The starting design was an antibody Fv, with a heavy and a light variable domain, that sat against helices and adjoining loops of an HD domain-containing protein from Bacillota.

Target sequence: MNRVTQLQIELLKIIDAQDATIRRDETLDWERLHMASSARVAWLLALQRGVDPELAAAAAAVHDYGRIVTGKQPDHAEAGYLPVQEFLKNTGLFTAEEIAVIALAVKNHSSKTVVGTPVEEIVKDADVIDCYQYGLPFDRPEKKDRYEAWLRETTHAGAPA

Starting design: VH: EVQLQQSGAELVRPGASVKLSCTASGFTITFYLIHWVKQRPEQGLEWIGRILAPNGDAEYDPSFQGKATITADTSSNTAYLELSSLTSEDTAVYYCTRFDILRAKRRQYWGQGTSVTVSS VL: DIQMTQSPASLSASVGETVTITCRASGNGIINVAWYQQKQGKSPQLLVYNTDKLADGVPSRFSGSGSGTQYSLKINSLQPEDFGSYYCQHRYSGSDDTFGGGTKLEVK

In silico complex, binder last:
């Protein structure tokens, strides 16, 4: 069992411990679905882009950690930054370098108009792709821009380098 | 081109302090952990500690607590290692280093090392 | 307090030979090991990370393996440029990095 799968099992325990009756935003079932599928999208994007796929998938799996533990959408990216570091450390699966990269992607994933690290960009794209493929509309133009850029990248797969 | 350029050799007296520098080019230290490593003559490598530059968050091997102080200055793109209360055991080459873990295959960049000699 | 024992401390070998260097931890809790090569008068260089993954630019004659408390670096078909010192570094989740004592690989 790879460490992304082990991470997701530990994250399911965190999700299961949350009180659904006091959540203001997103159901716990959405959190389970989104963390699972967005991690798979991130893995595939990482392979296409020459980025470490475990690192990208782990970052995508935990990207909404701030909303998972608070039940609140506003500022959830920032709210996840410190707690996700402690969570990752406690799993026993990641080095300090890896935790720093993952946490930065968590912190910045809502800033879709900004270009960050390669892992950060994969998480932003995976988030947009996953949400749209579940049927959620683009509520900001930068999300549509990312989806359309991904479509162009995908339809030109195998084009001359 | 990614480079870590370290300050020049130091000859210092016992009991004094020294501050070594490690200046980055080709990247900003804001997003990377900078590590410091000690190597005494004819001896192996010892990890001293690391810093995440924007926060000033430094962590140390327990054996270097109180001996080493790691700091960074993002405006000059430079990390520092300060060694206090120098003894002959501090005579060593000191390296700074950073990892690149964002690509599918990892790299690590090392400074050229700074020689510190503690003698009367 | 976990100690890393690297063996052998020195090793003589000829070009074309296969050598194995080992690292053993005194206790559990290591998640992976990195391996480094250091040539005389030069900075160390990363060879292997996460126990068995080759760093960028490292030839395939190098391989790493291990789990738990036992880890190894294997060099198949030694080349003249492979002589020097080798260090393991054990890694823990989110914390301490500790080097083994080193192995000096010399030409026979």
């Amino acid at each position: 069992m790879n460490r992304v799968t082990q991470l997701q099992i530990e994250l399911l325990k965190i999700i299961d411990a949350q009180d659904a009756t006091i959540r203001r935003d997103e159901t716990l079932d959405w959190e389970r679905l989104h963390m699972a599928s967005s991690a798979r999208v991130a893995w595939l994007l990482a392979l296409q882009r020459g980025v470490d796929p475990e690192l990208a998938a782990a970052a995508a799996a935990v990207h909404d950690y701030g909303r998972i533990v608070t039940g609140k959408q506003p500022d959830h990216a920032e709210a996840g930054y410190l707690p996700v570091q402690e969570f990752l450390k406690n799993t026993g699966l990641f080095t300090a370098e890896e935790i720093a990269v993952i946490a930065l992607a968590v912190k910045n994933h809502s800033s879709k108009t900004v270009v960050g690290t390669p892992v950060e960009e994969i998480v932003k794209d995976a988030d947009v792709i996953d949400c749209y493929q579940y049927g959620l509309p683009f509520d900001r133009p930068e999300k549509k821009d990312r989806y359309e850029a991904w479509l162009r990248e995908t339809t030109h797969a195998g084009a001359p380098a | 081109e990614v480079q870590l350029q370290q300050s020049g050799a130091e000859l210092v007296r016992p009991g004094a302090s020294v501050k070594l520098s490690c200046t980055a080019s080709g990247f900003t230290i804001t997003f990377y952990l900078i590590h410091w490593v000690k190597q005494r003559p004819e001896q192996g490598l010892e990890w001293i500690g690391r810093i995440l530059a924007p926060n000033g968050d430094a962590e140390y091997d327990p054996s270097f607590q109180g001996k080493a102080t790691i700091t960074a200055d993002t405006s000059s793109n430079t990390a520092y290692l300060e060694l206090s209360s120098l003894t002959s055991e501090d005579t060593a080459v000191y390296y700074c280093t950073r990892f690149d873990i964002l690509r599918a295959k990892r790299r690590q960049y090392w400074g050229q090392g700074t020689s510190v000699t503690v003698s009367s | 307090d976990i100690q890393m024992t690297q063996s052998p401390a020195s090793l003589s070998a000829s070009v074309g030979e296969t050598v194995t260097i080992t690292c053993r931890a005194s206790g559990n809790g290591i998640i992976n090991v990195a391996w480094y090569q250091q040539k005389q008068g030069k900075s160390p260089q990363l060879l292997v990370y996460n126990t068995d993954k080759l760093a960028d630019g490292v030839p395939s004659r190098f391989s790493g393996s291990g789990s738990g408390t036992q880890y190894s670096l294997k060099i198949n078909s030694l080349q003249p440029e492979d002589f020097g010192s080798y260090y393991c570094q054990h890694r823990y989740s989110g914390s301490d990095d500790t080097f083994g004592g080193g192995t000096k690989l010399e030409v026979k």

All structures and changes in binding described here were computed, not measured. Numbering is sequential along each chain, and residues not marked heavy or light belong to the target.

CDR-H3 reached across the helix bearing E97, E98 and V101 to the loop at G50 and D52. Heavy L33, H35 and F99 gathered around E97, while the light chain met the loop from G92 to T95.

The first trial combined heavy F99Y, L102F and R106S in CDR-H3. Heavy F99 had rested on E97, heavy L102 on V101, T117, P118 and V119, and heavy R106 had formed salt bridges with D52 and E98. Computed binding fell sharply, and no reliable pose emerged. Crowding by the new ring at heavy 102 or the loss of charge pairing may have contributed, but the edits could not be separated.

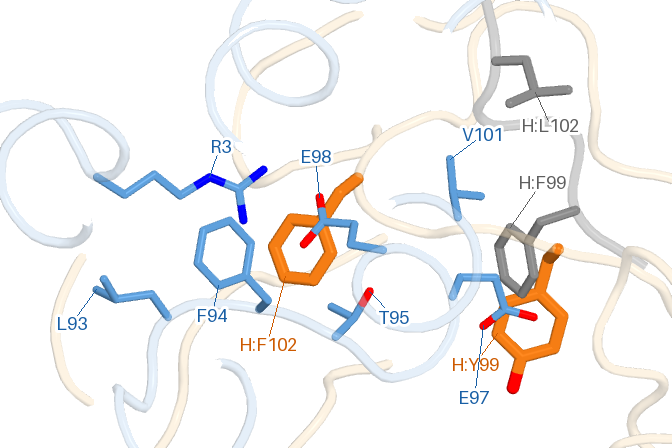
Heavy L102F and F99Y, overlaid on the parent pose near target E97, E98 and V101, with old side chains gray, new ones orange and target residues blue. Each close-up shows one of several predicted models, with close polar atoms joined by dashes; the description keeps to bonds found in a majority of the models.

Trial 2 paired heavy R106S with heavy I101R and A104E. Heavy I101 had lain against L55, E97, E98 and V101, and heavy A104 had made a backbone hydrogen bond with G50. The set was predicted to be strongly deleterious and could not be placed with confidence. Possibly arginine fitted the partly nonpolar site poorly, or glutamate was repelled by D52.

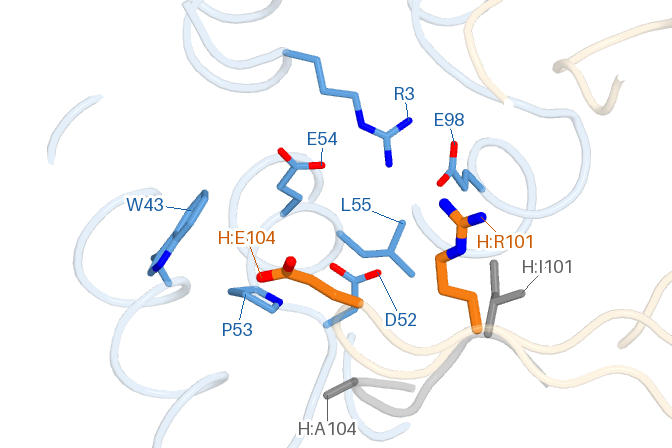
Heavy I101R and A104E, overlaid on the parent pose near target D52, L55 and E98.

Trial 3 made heavy L102E alone, replacing the leucine beside V101, P118 and V119. A large loss was predicted. Without a dependable pose, one could only infer that this version of the loop left the carboxylate poorly compensated among nonpolar neighbours.

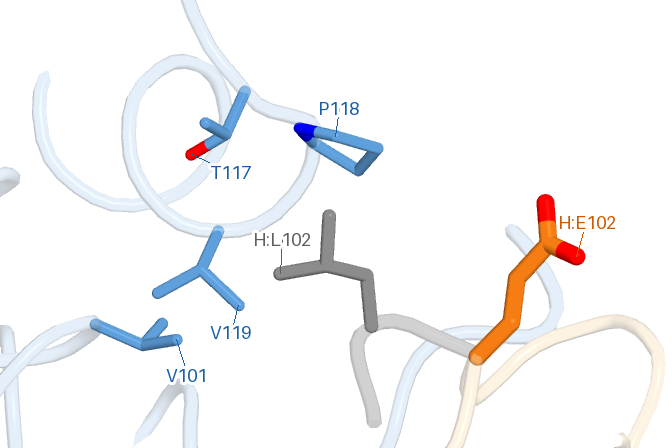
Heavy L102E, overlaid on the parent pose near target V101, T117, P118 and V119.

In trial 4, heavy L33P changed a CDR-H1 residue that touched A96 and E97. The variant was predicted to bind far more weakly, and its position was unresolved. Proline, which restricts the backbone and lacks an amide hydrogen, may have distorted the region facing E97.

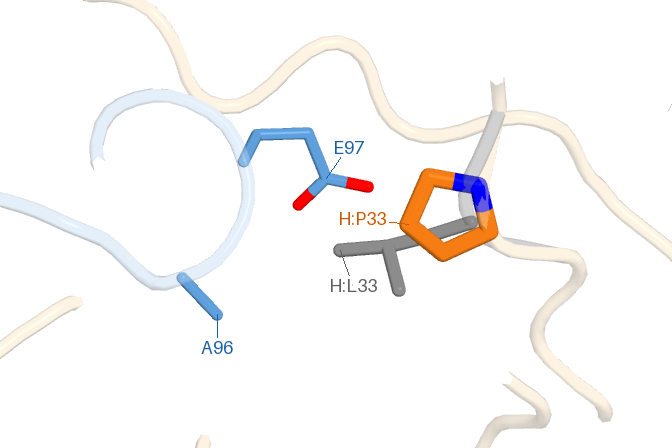
Heavy L33P, overlaid on the parent pose near target A96 and E97.

Trial 5 brought together heavy I29L, heavy A104I and light R91K. Heavy I29 had no stable contact, heavy A104 met G50, and light R91 lay on T95 and paired with E97. Computed binding went up, and this became the parent sequence. Heavy I104 covered V51 as well as G50, although the backbone bond to G50 was lost. Light K91 kept T95 but not the salt bridge, and heavy L29 stayed clear of the target. Extra nonpolar packing was a plausible, though unisolated, cause.

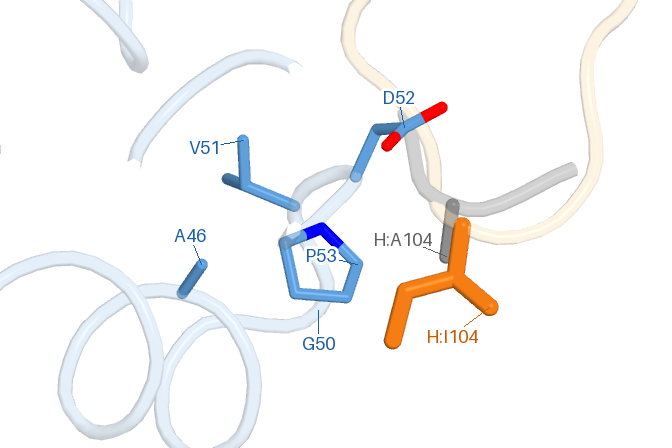
Heavy A104I beside target G50, V51 and D52.

Trial 6 comprised heavy F31L, heavy I104A and light G94V. Heavy F31 had covered L104 and T117, heavy I104 had covered G50 and V51, and light G94 had grazed A96. These edits were expected to hurt badly, and no convincing pose was found. Both heavy edits removed nonpolar surface, while valine may have strained a CDR-L3 turn suited to glycine.

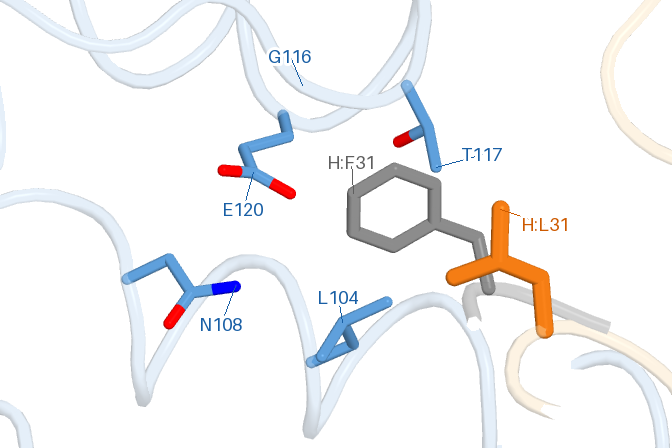
Heavy F31L near target L104 and T117.

Trial 7 tested heavy L102E in the current parent sequence, where the leucine touched V101, P118 and V119 and its backbone bonded to D52. Computed binding dropped steeply, leaving no trustworthy pose. The charge apparently still lacked suitable partners.

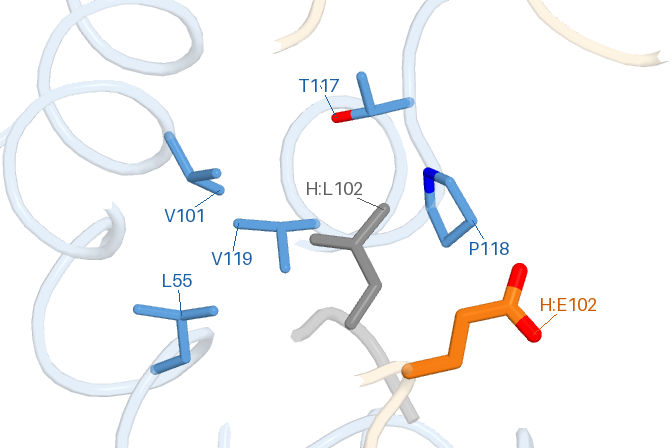
Heavy L102E, overlaid on the parent pose near target L55, V101, P118 and V119.

In trial 8, heavy L52S altered a CDR-H2 leucine that only brushed Y81. The predicted loss was large, and the placement uncertain. So slight a contact did not explain this; the leucine may instead have supported the binder's own loops.

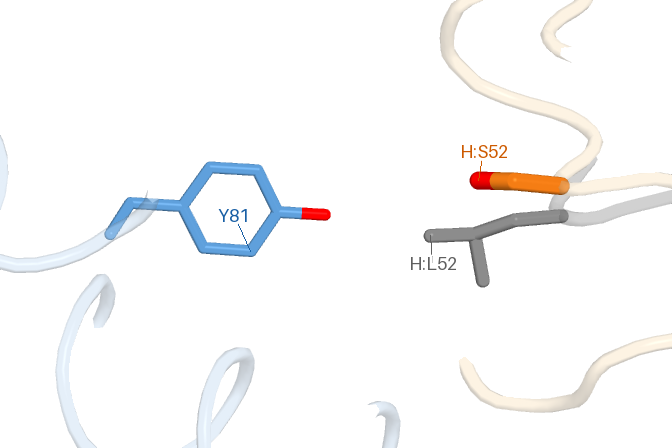
Heavy L52S, overlaid on the parent pose near target Y81.

Trial 9, heavy N55S, replaced a CDR-H2 asparagine hydrogen-bonded to Y81. The edit was predicted to be neutral and was not kept. Serine made no lasting contact, suggesting that the bond contributed little.

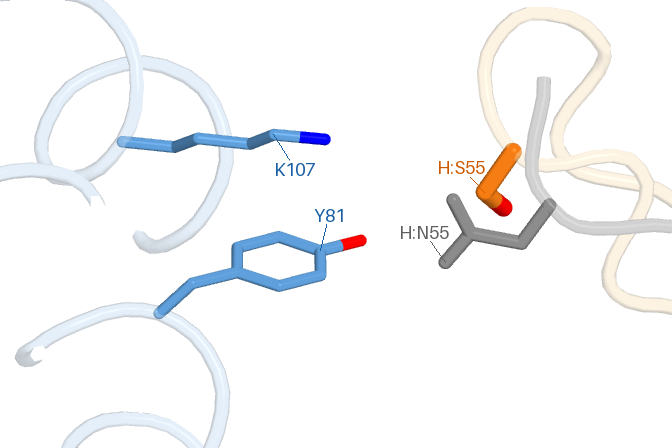
Heavy N55S near target Y81 and K107.

Trial 10 combined heavy P54V, heavy R103S and light Y92S. Heavy P54 had no regular contact, heavy R103 skimmed G50 and D52, and light Y92 skimmed F94. The variant was predicted to bind more tightly and became the parent sequence. Light S92 formed a backbone hydrogen bond with A96, while light S93 lost its bond to F94 and the two new heavy residues made little or no contact. A smaller side chain may have let CDR-L3 settle differently, though no edit was tested alone.

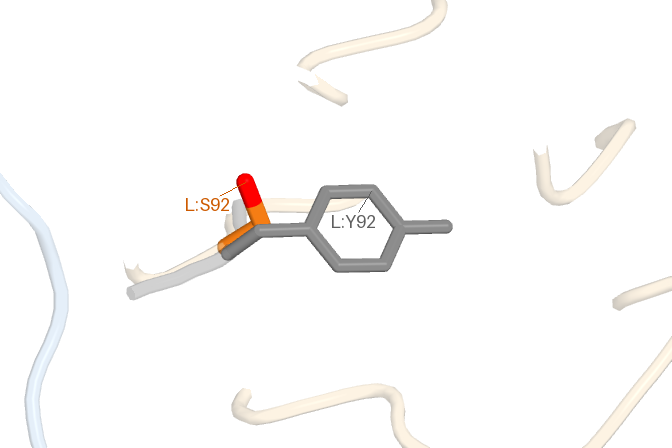
Light Y92S, with no target residue close enough to be drawn.

Trial 11 introduced heavy F31Y, F99Y and S103R, at positions that touched L104, touched E97 and skirted the G50 loop, respectively. Computed binding was essentially unchanged, and the parent sequence stayed. Heavy Y31 shifted to T117, heavy Y99 still lay on E97, and heavy R103 remained marginal. Unless their effects cancelled, both aromatic sites tolerated a hydroxyl, and heavy 103 mattered little.

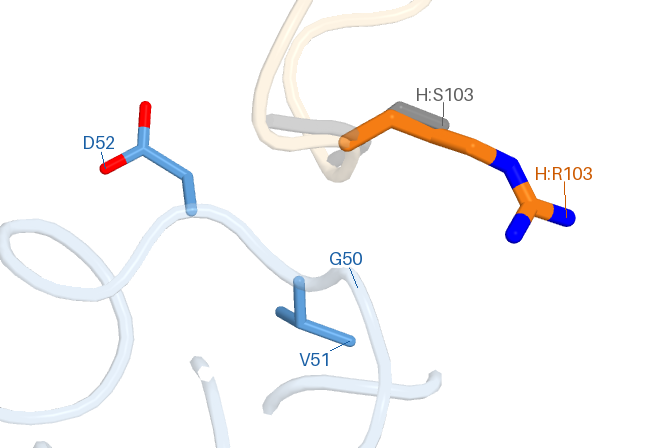
Heavy S103R near target G50, V51 and D52.

Trial 12 returned to heavy L102E, with the leucine still against V101, P118 and V119 and backbone-bonded to D52. Here the edit was predicted to be beneficial, and it was carried forward. Glutamate preserved those contacts and added hydrogen bonds to T117 and the backbone of V119. Elsewhere, light K91 paired with E97, and heavy I104 moved from V51 to P53. Only the edits of trial 10 distinguished this background from that of trial 7, so they probably allowed a geometry in which hydrogen bonding offset the cost of shielding a charge from water.

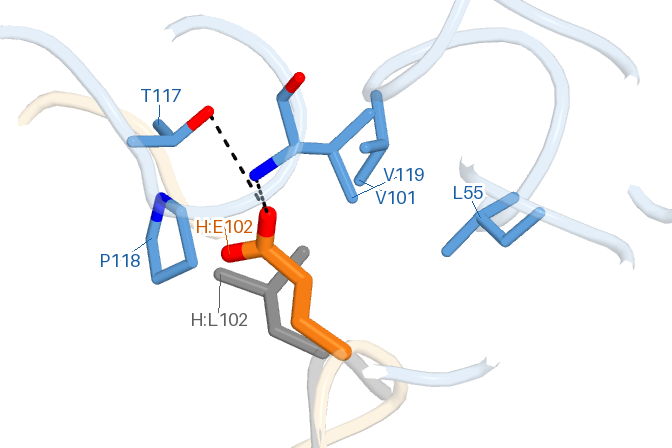
Heavy L102E among target V101, T117, P118 and V119.

Trial 13 made heavy N55S, heavy R106Q and light I31L. Heavy N55 had bonded to Y81, heavy R106 had paired with D52 and E98 while lying near the like-charged R3, and light I31 had rested on G92, F94 and T95. A gain was predicted, making this the parent sequence. Light L31 kept the same partners, heavy S55 only grazed Y81, and heavy Q106 had no steady contact. Light K91 lost its salt bridge, but light D97 no longer sat close to the target's E97. Relief of like-charge repulsion may have helped, though the contacts gave no clear explanation.

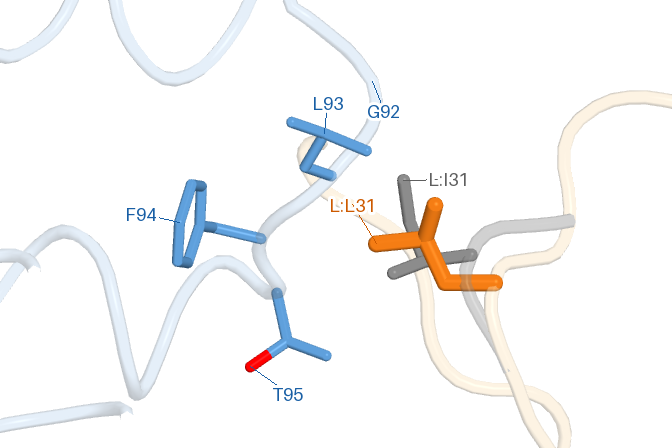
Light I31L against target G92, L93, F94 and T95.

Trial 14 combined heavy L52V with light I30N and N32H. Heavy L52 had lightly touched Y81 and L104, light I30 had no consistent partner, and light N32 had brushed T95. Computed binding went down, and the edits were dropped. Light H32 now lay on T95 and light N30 grazed G92, but light L31 lost F94 and T95, and heavy V52 made no stable contact. Histidine may have displaced its neighbour, or shortening heavy 52 may again have been costly.

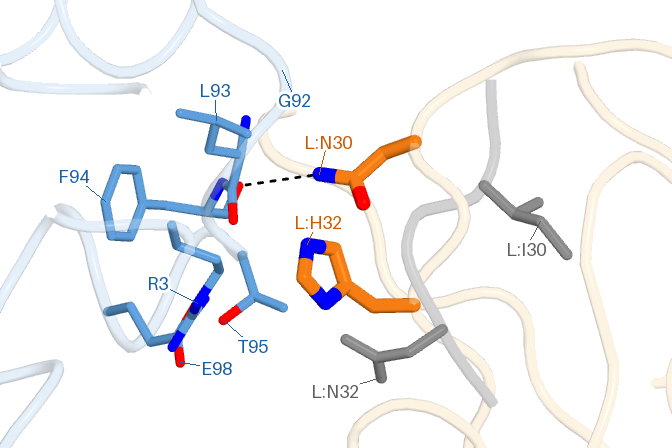
Light N32H and I30N near target G92, F94 and T95.

Trial 15 comprised heavy I101R, heavy I104K and light S93E. Heavy I101 had packed against L55, E97, E98 and V101, heavy I104 against G50 and P53, and light S93 lay loosely near F94 and A96. Much weaker binding was predicted, with no credible pose. Charges at two nonpolar contacts were a likely cause, although glutamate near an acidic helix could also have contributed.

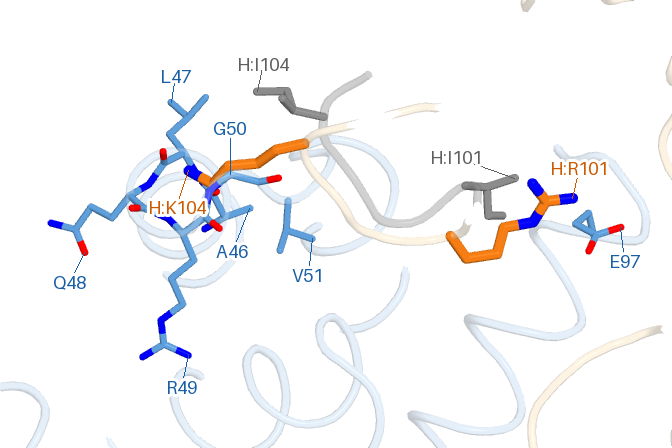
Heavy I101R and I104K, overlaid on the parent pose near target G50, V51 and E97.

Trial 16, heavy I101V, shortened the isoleucine lying against L55, E97, E98 and V101. No appreciable change in binding was predicted, and the edit was not retained. Valine lost V101 but held the rest, so a smaller branched side chain appeared sufficient.

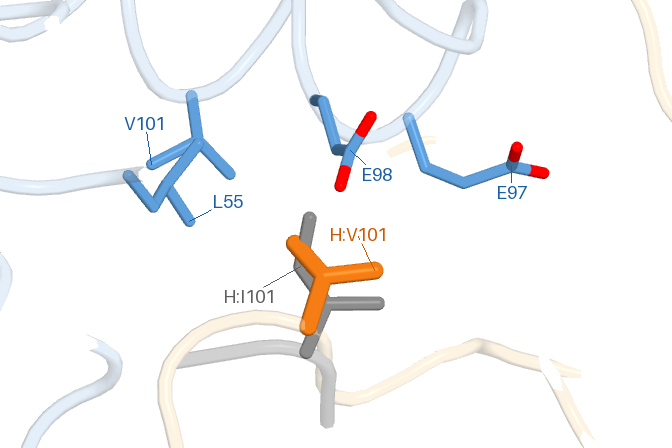
Heavy I101V among target L55, E97, E98 and V101.

The best design was therefore that of trial 13, which had a confidently modelled interface and was predicted to bind far more tightly than the start. It carried heavy I29L, P54V, N55S, L102E, R103S, A104I and R106Q, with light I31L, R91K and Y92S.

Final design: VH: EVQLQQSGAELVRPGASVKLSCTASGFTLTFYLIHWVKQRPEQGLEWIGRILAVSGDAEYDPSFQGKATITADTSSNTAYLELSSLTSEDTAVYYCTRFDIESIKQRQYWGQGTSVTVSS VL: DIQMTQSPASLSASVGETVTITCRASGNGILNVAWYQQKQGKSPQLLVYNTDKLADGVPSRFSGSGSGTQYSLKINSLQPEDFGSYYCQHKSSGSDDTFGGGTKLEVK

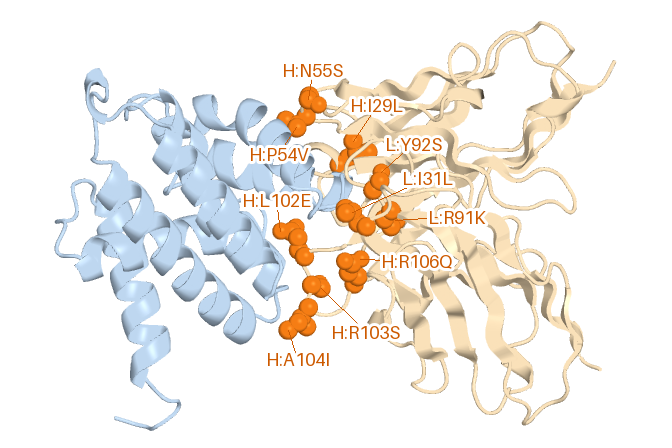
The whole final complex, with the target pale blue, the binder pale orange and side chains that differ from the start shown as orange spheres.

Overall, the predictions favored nonpolar packing around the helix bearing E97, supported by hydrogen bonds. Heavy L33, H35 and F99 surrounded E97, with the histidine bonding to it, and heavy F31 and V54 covered L104. Heavy 101 suited isoleucine or valine, and heavy 104 suited isoleucine against G50 and P53. Light L31 covered the F94 loop, while light S92 bonded to the backbone of A96. Glutamate was preferred at heavy 102, reaching T117 and V119, but only once the edits of trial 10 were present.

The predictions argued against proline at heavy 33 and serine at heavy 52 and, less certainly because the edits came in groups, against charges at heavy 101 and 104. Although this face of the target was acidic, the best predicted binding did not require salt bridges to it.